A tryptophan on one strand of the target, a SAM-dependent methyltransferase from Pseudonocardiales, marks a binding site rich in aromatic and acidic side chains. The binder is a helical miniprotein of 78 residues.

Target sequence: MDTSLPREHFDDLWAAEADPWGLESSFYEDRKRSLVLAALPDAQYRRAAEPGCAGGALSVQLAPRCAELVCTDVSATAVGRARSRLAGFDHVRVEQTPAFPAGRFDLVVVSELAYYFGAADRDAFWTGVVDALEPGGTLLAVHWIRPAPEYPVDGNRVHDELADRPGLGRVAEHREADFRLDVYGRTPPAPRSVAQRVGLR

Starting binder: SRKRALIKAMRKAAEEAERRGLSEEEFEEFLREAFERFLDDLRASGDGGGDDDEEDEDLEQMFKFLLPLLHQAYILAQ

The predicted pose of the binder on its target:
């Protein structure tokens, strides 16, 4: 049986540690967040979602790139820290919920989240993401890929499964030894490259 | 809570592993030994409560949740 990790683990972690991963300002994490921002194919988005936002370290960098940003996390403690970090942005909302945020989005960013879900919950999650994306909307997924047999799946499997999902067409693919970062467009319409979007070809 | 105490104990163990310069393979075993010591200390203090097997299962699941996170952090600190 393939079940999701218990929600309570996340809040216990956040309650015990101010920076549970110990890495919010490391070169590795700073660089990875910069790659996320650079990989986004539009300069600005109308309405973005970041499920599993944790303490908001990526959220704070996404906020200038969108007119609205909705961040969610299951941990009340993580949400409190994200709200504090994001307090200077009037267009950002942080909600404590396991549910994907309501409405339609032209950007969804999924960072270091999907490998916590069991197979049924993971399928439901991606279905909800695809359904919430506007036609031509952007999905960016980024996950650590080193083996983690204690978790329902590893990041490589997450990204392999995503590559096979209907309703998404690949825009960009970036793989390193330790993480993968993929960018998709919600189809239809067929995805356009950045060069196509800006009229270079 | 006991889970929060475990989290802190495991982070301290990871910091000690870093000070010792343990390999990735040594790191996992070091953390497993630290987890067993945590359980032993908890039982010796009389904090077990009425259903020790269920509490041990809960703590084991928490340890399994933590181990990949601590391992990732250890790799990145090298």

All structures here are computed, so every effect on binding is a prediction rather than a measurement.

That tryptophan is target W144. Binder helix 3 reaches from it, past target W21 and Y151, to the target helix carrying H9 and L13. Binder helix 1 lies along target D12 to E17, while helix 2 meets target R146 and E150. Each mutant is compared with the template, the best design so far, and mutations always refer to the binder.

## Mutant 1: R11H/L76A

Problem: R11, in helix 1, forms a salt bridge with target E17, and L76, in helix 3, rests against target Y28 and W144. What does R11H/L76A do?

Solution: The predicted effect is negative, and no reliable binding arrangement emerges. Histidine is mostly uncharged and alanine is short, so both the bridge and the packing may suffer, but their shares cannot be separated. The starting design remains the template.

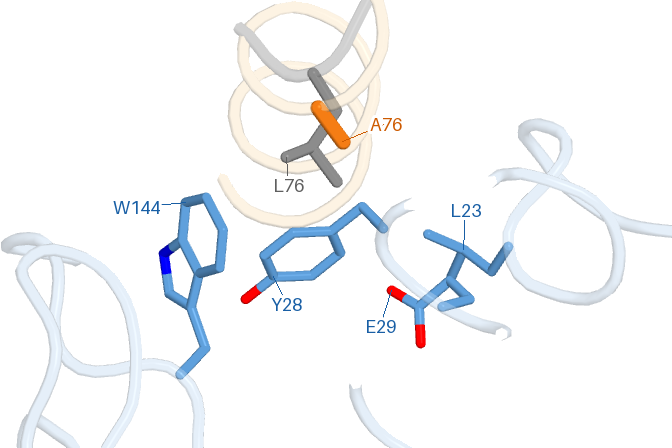
L76A near target Y28 and W144, with the old side chain in gray, the new one in orange and target residues in blue. Here and below, any dashes link polar atoms that lie close in one sampled model; a bond that most other predictions lack is treated as absent in the text.

## Mutant 2: F65Q

Problem: F65, in helix 3, sits among target L5, H9, F10 and L13 and has a backbone hydrogen bond to target Y151. How does F65Q fare?

Solution: It is strongly disfavored by the calculation, which cannot place the binder with confidence. A polar amide is probably a poor substitute for a ring in this largely nonpolar cluster. F65 stays.

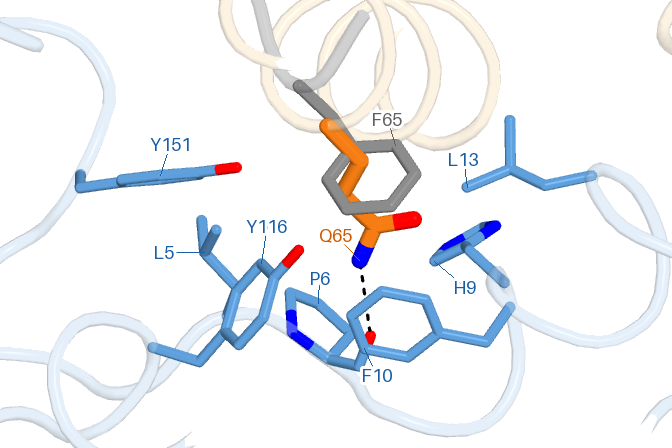
F65Q among target L5, H9, F10, L13 and Y151.

## Mutant 3: E24Q/Q61V

Problem: E24, in helix 2, makes a salt bridge with target R146, while Q61, in helix 3, only grazes target H9. What follows from E24Q/Q61V?

Solution: This mutant is expected to be a much weaker binder and is dropped. Its position on the target is uncertain. Glutamine removes the charge that pairs with R146, and branched valine tends to suit helices poorly, so either mutation could be responsible.

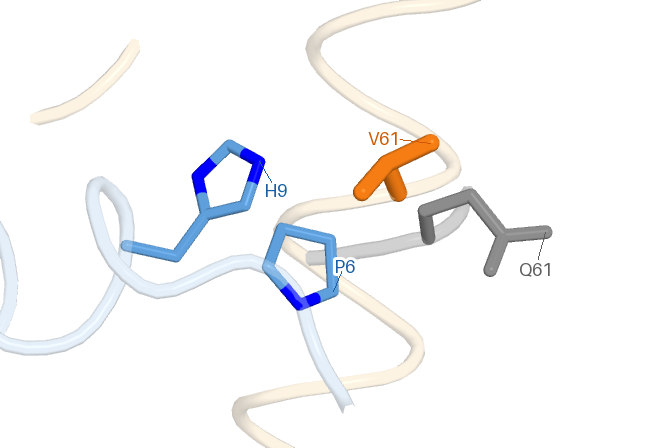
Q61V beside target P6 and H9.

## Mutant 4: F65M

Problem: F65M replaces the ring lying against target L5, H9, F10 and L13 with a flexible, nonpolar chain. What is the effect?

Solution: The mutation is predicted to be highly deleterious, with no dependable model of the complex. Hydrophobicity alone seems insufficient here, and the flat, rigid shape of phenylalanine may matter too. The template is unchanged.

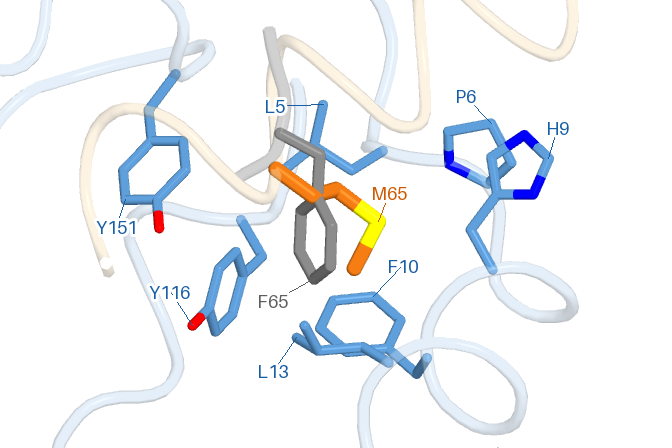
F65M with target H9, F10, L13 and Y151.

## Mutant 5: F65K

Problem: F65K brings a long, positively charged side chain to the same cluster around target F10 and L13. How does it compare with phenylalanine?

Solution: The predicted effect is strongly negative, and again the binder finds no convincing placement. Lysine would likely add the cost of burying a charge to the loss of the ring. F65 is retained.

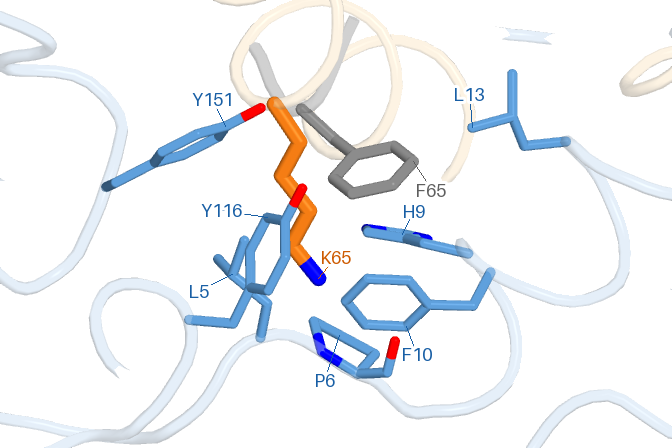
F65K laid onto the template's pose, near target H9, F10, L13 and Y151.

## Mutant 6: Q72R

Problem: Q72, in helix 3, leans on target W144. What happens with the longer, charged side chain of Q72R?

Solution: The calculation favors it, and it becomes the template. R72 keeps the W144 contact and forms salt bridges with target E29 and E112, which probably outweigh repulsion from nearby target K32. Elsewhere, binder R11 gains a hydrogen bond to the backbone of target P20, and binder R4 loses its packing against target A15.

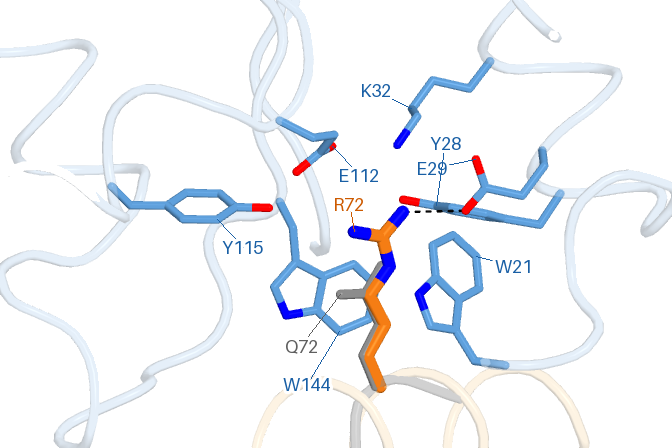
Q72R with target E29, K32, E112 and W144.

## Mutant 7: E28F

Problem: E28, in helix 2, lies close to another negative charge, target E150. What does E28F do to predicted binding?

Solution: A weaker binder is expected, so E28 stays. F28 contacts target P147 and P149, and binder Q61 meets target P6. However, binder I7 loses its packing with target D12 and A16, and binder R11 its bond to target P20. Relieving a local repulsion may come at the price of unsettling helix 1.

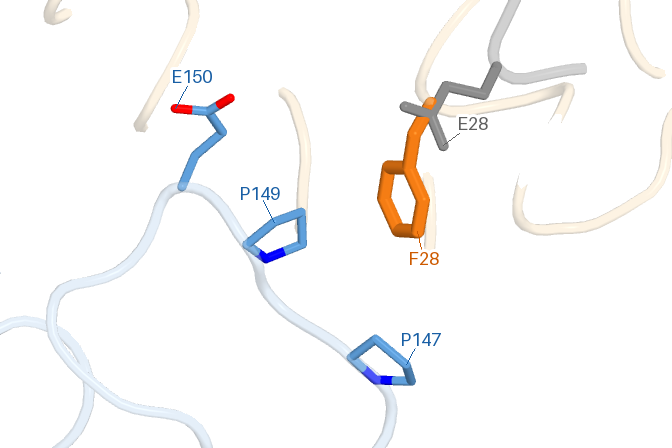
E28F beside target P147, P149 and E150.

## Mutant 8: L69S

Problem: L69, in helix 3, presses against target W21. How does the small, polar replacement L69S fare?

Solution: It is predicted to be strongly deleterious and is not kept. Serine still touches W21, and packing even appears between binder F65 and target W21 and between binder R4 and target A15. The contacts therefore do not explain the result, though serine plausibly buries much less nonpolar surface than leucine.

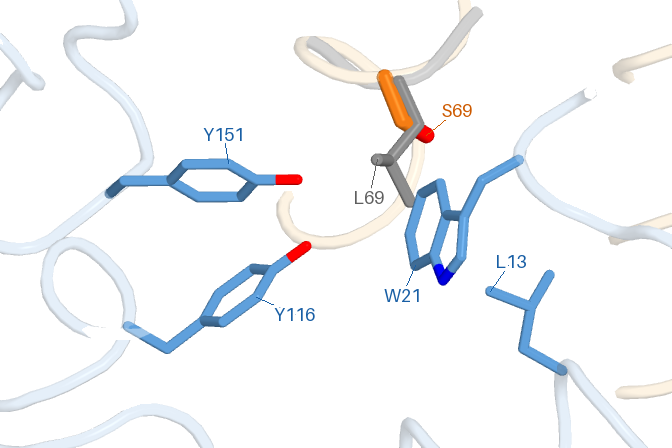
L69S with target L13, W21, Y116 and Y151.

## Mutant 9: L69P/I75M

Problem: Along helix 3, L69 contacts target W21 and I75 contacts target W144. What is the outcome of L69P/I75M?

Solution: The pair is heavily disfavored by the calculation and yields no trustworthy complex. Proline lacks the backbone NH needed within a helix, making it the likelier cause, although I75M is not tested alone. Neither is carried forward.

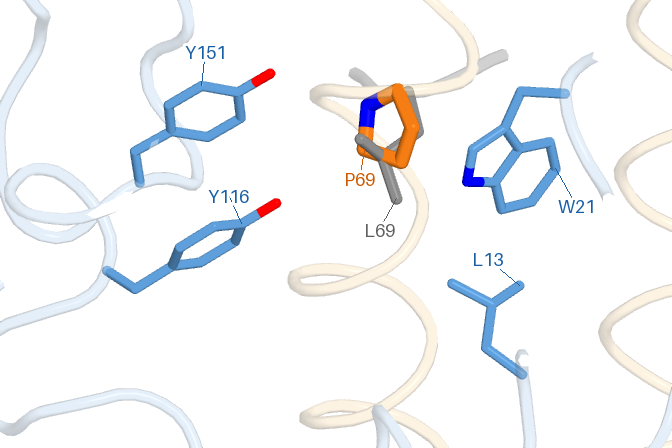
L69P near target L13, W21, Y116 and Y151.

## Mutant 10: R4M/R72F

Problem: R4, in helix 1, only brushes target D12, A15 and A16. R72 pairs with target E29 and E112 and lies against W144. What does R4M/R72F bring?

Solution: The predicted effect is large and negative, and the template stands. M4 touches target A16, and F72 meets target L23, Y28 and W144. The salt bridges at position 72 vanish, and binder L76 loses contact with W144. The new packing probably cannot replace these interactions, but both mutations may contribute.

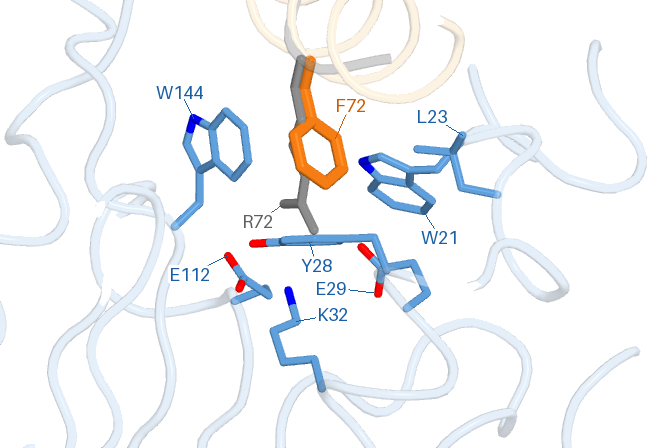
R72F among target L23, Y28, E29, E112 and W144.

## Mutant 11: L69H

Problem: L69H offers target W21 a polar ring in place of the leucine that rests against it. How does this compare with the template?

Solution: The mutant is expected to be a weaker binder, so L69 remains. H69 still contacts W21, while binder R11 loses its hydrogen bond to target P20. The penalty is milder than with serine, perhaps because histidine preserves bulk even as it adds polarity.

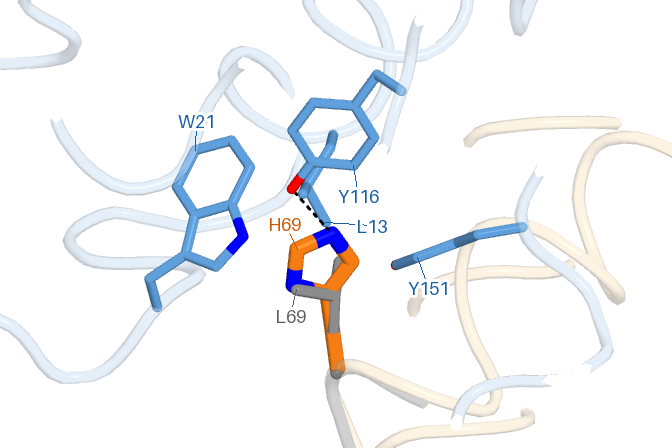
L69H beside target L13, W21, Y116 and Y151.

## Mutant 12: R72F

Problem: R72F now comes alone, replacing the arginine that contacts target E29, E112 and W144. What is its own effect?

Solution: It is predicted to be deleterious, and R72 stays. F72 lies against target W21, L23, Y28 and W144. Binder R4 gains a salt bridge with target D12 and packing with A15, and binder M62 also reaches D12. These additions apparently count for less than the lost bridges of R72. The larger penalty in mutant 10 suggests that R4M does further harm there.

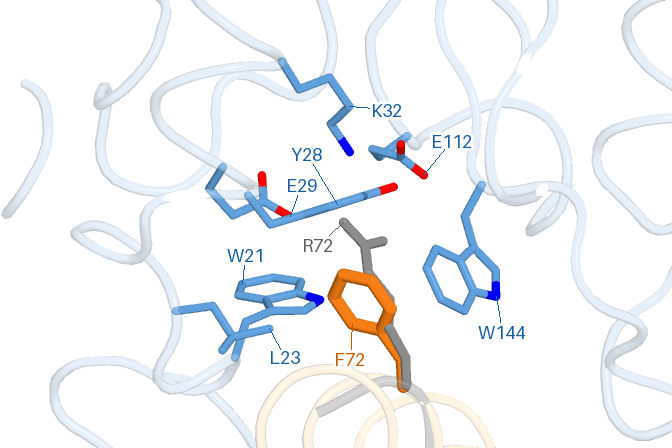
R72F with target W21, L23, Y28, E29, E112 and W144.

## Mutant 13: K3R

Problem: K3, in helix 1, rests on target D12. What comes of K3R, which keeps the charge but changes its shape?

Solution: The mutation is predicted to be about neutral, and the template keeps K3. R3 forms salt bridges with target E8 and D12 and lies against H9 and D12. Binder R4 also pairs with D12, while binder R11 loses its bond to target P20. Competition from water may leave the new bridges little net value.

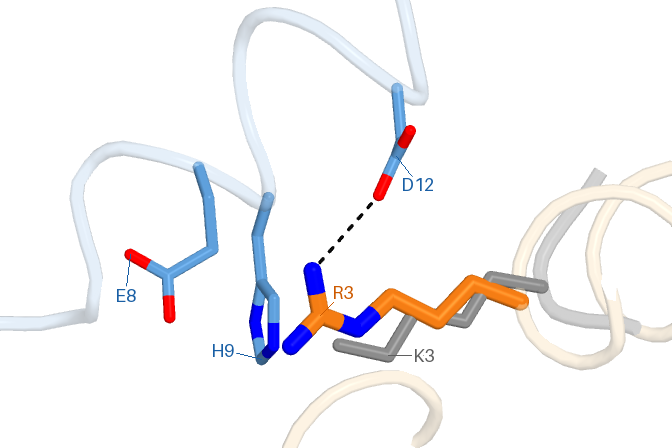
K3R near target E8, H9 and D12.

## Mutant 14: P68V

Problem: P68, in helix 3, sits against target loop residues A148, E150 and Y151. How does P68V fare?

Solution: A far weaker binder is expected, and no reliable placement is found. Proline is unusual inside a helix, but here its compact ring, or the bend it encourages, may fit the helix to the target loop. P68 is kept.

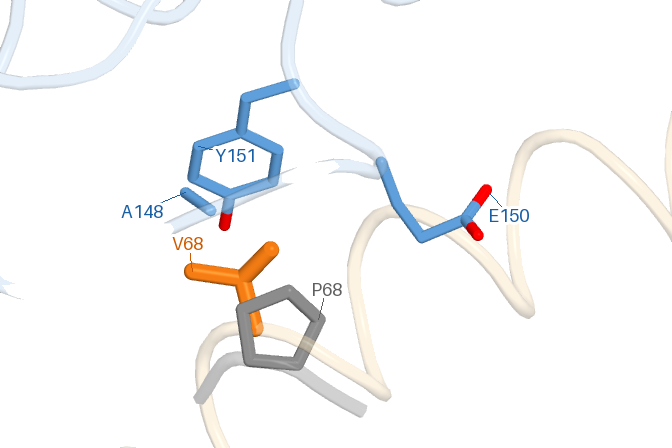
P68V beside target A148, E150 and Y151.

## Mutant 15: M62F/A73Q

Problem: In helix 3, M62 contacts target H9, and A73 hardly reaches target W21 and L23. What does enlarging both, in M62F/A73Q, do?

Solution: The predicted effect is positive, and both mutations join Q72R in the template. F62 rests on target H9 and D12, while Q73 hydrogen-bonds to the backbone of target P20 and W21. Binder F65 gains contact with target W21, and binder L66 with target L13. Binder I7 loses its packing with target D12 and A16, and binder E28 is no longer close to target E150. Fuller packing and the backbone bonds could each help, but neither mutation is isolated.

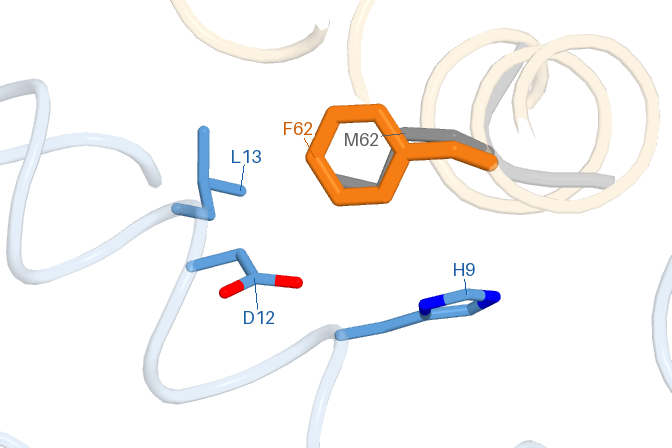
M62F with target H9, D12 and L13.

## Mutant 16: Q61S

Problem: Q61 makes only glancing contact with target H9. What happens when Q61S shortens it?

Solution: The change is predicted to be beneficial and enters the template. S61 hydrogen-bonds to H9, which also gains a hydrogen bond with binder K3 and a backbone hydrogen bond with binder F62. A short hydroxyl side chain may let these neighbors settle around the histidine.

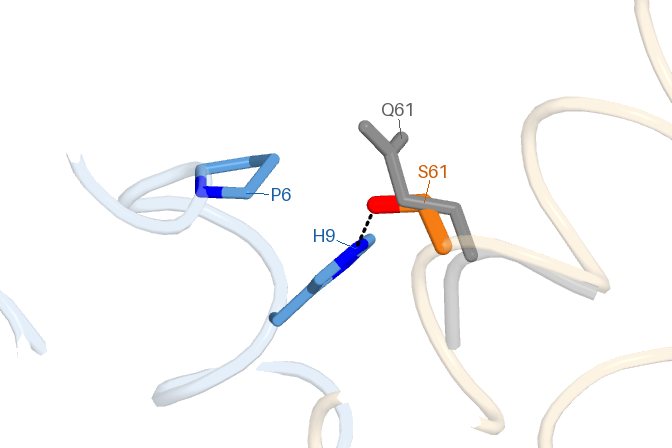
Q61S next to target P6 and H9.

## Mutant 17: L66I/R72H

Problem: L66, in helix 3, touches target L13, and R72 bridges to target E29 and E112 beside W144. What results from L66I/R72H?

Solution: The calculation strongly disfavors the pair, leaving the template as it is. I66 still meets L13 and H72 still meets W144, but the salt bridges disappear. Binder R4 gains a hydrogen bond to the backbone of target A16, and binder F65 gains contact with target L5. Short, mostly neutral histidine probably cannot satisfy the glutamates, though isoleucine's branching may also carry a cost.

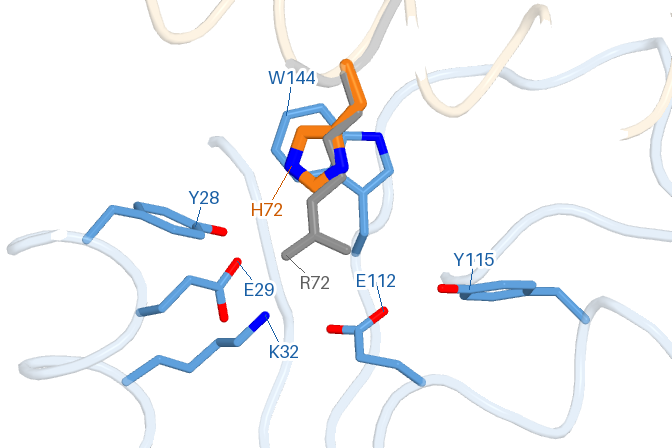
R72H among target E29, K32, E112 and W144.

## What the predictions favor

The best design overall is mutant 16, which carries Q61S/M62F/Q72R/A73Q. It has a confidently modeled interface and is expected to be a much stronger binder than the starting design.

Final binder: SRKRALIKAMRKAAEEAERRGLSEEEFEEFLREAFERFLDDLRASGDGGGDDDEEDEDLESFFKFLLPLLHRQYILAQ

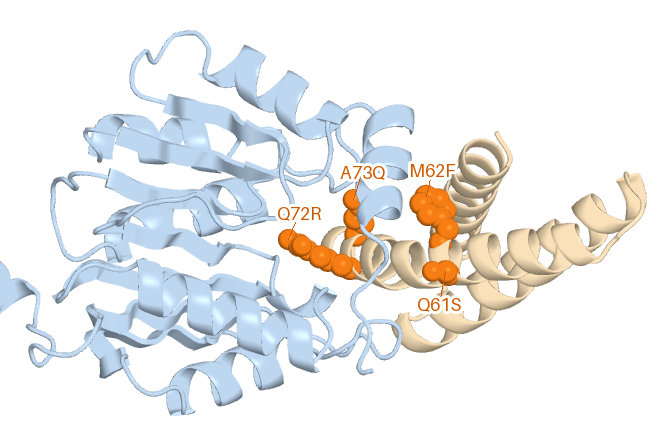
The whole final complex, with the target in pale blue, the binder in pale orange and side chains that differ from the start as orange spheres.

The predictions favor an interface carried by binder helix 3. Its core needs phenylalanine at 65 for the cluster around target F10 and L13, proline at 68 against target A148, E150 and Y151, and a bulky nonpolar residue such as leucine at 69 against target W21. At 72 they favor arginine, which reaches target E29 and E112 while lying against W144.

Around this core, they favor serine at 61 for target H9 and, as a pair, phenylalanine at 62 and glutamine at 73. The best design also retains nonpolar I75 and L76 against target W144, and salt bridges from binder R11, E24 and R32 to target E17, R146 and E150, respectively, although none of these binder positions is tested alone.

The predictions argue against replacing the ring at 65 or the proline at 68, putting a small or polar residue at 69, and giving up the charge at 72. They also caution against judging a mutation by its added contacts, since phenylalanine at 28 or 72 makes new ones and is still expected to weaken binding.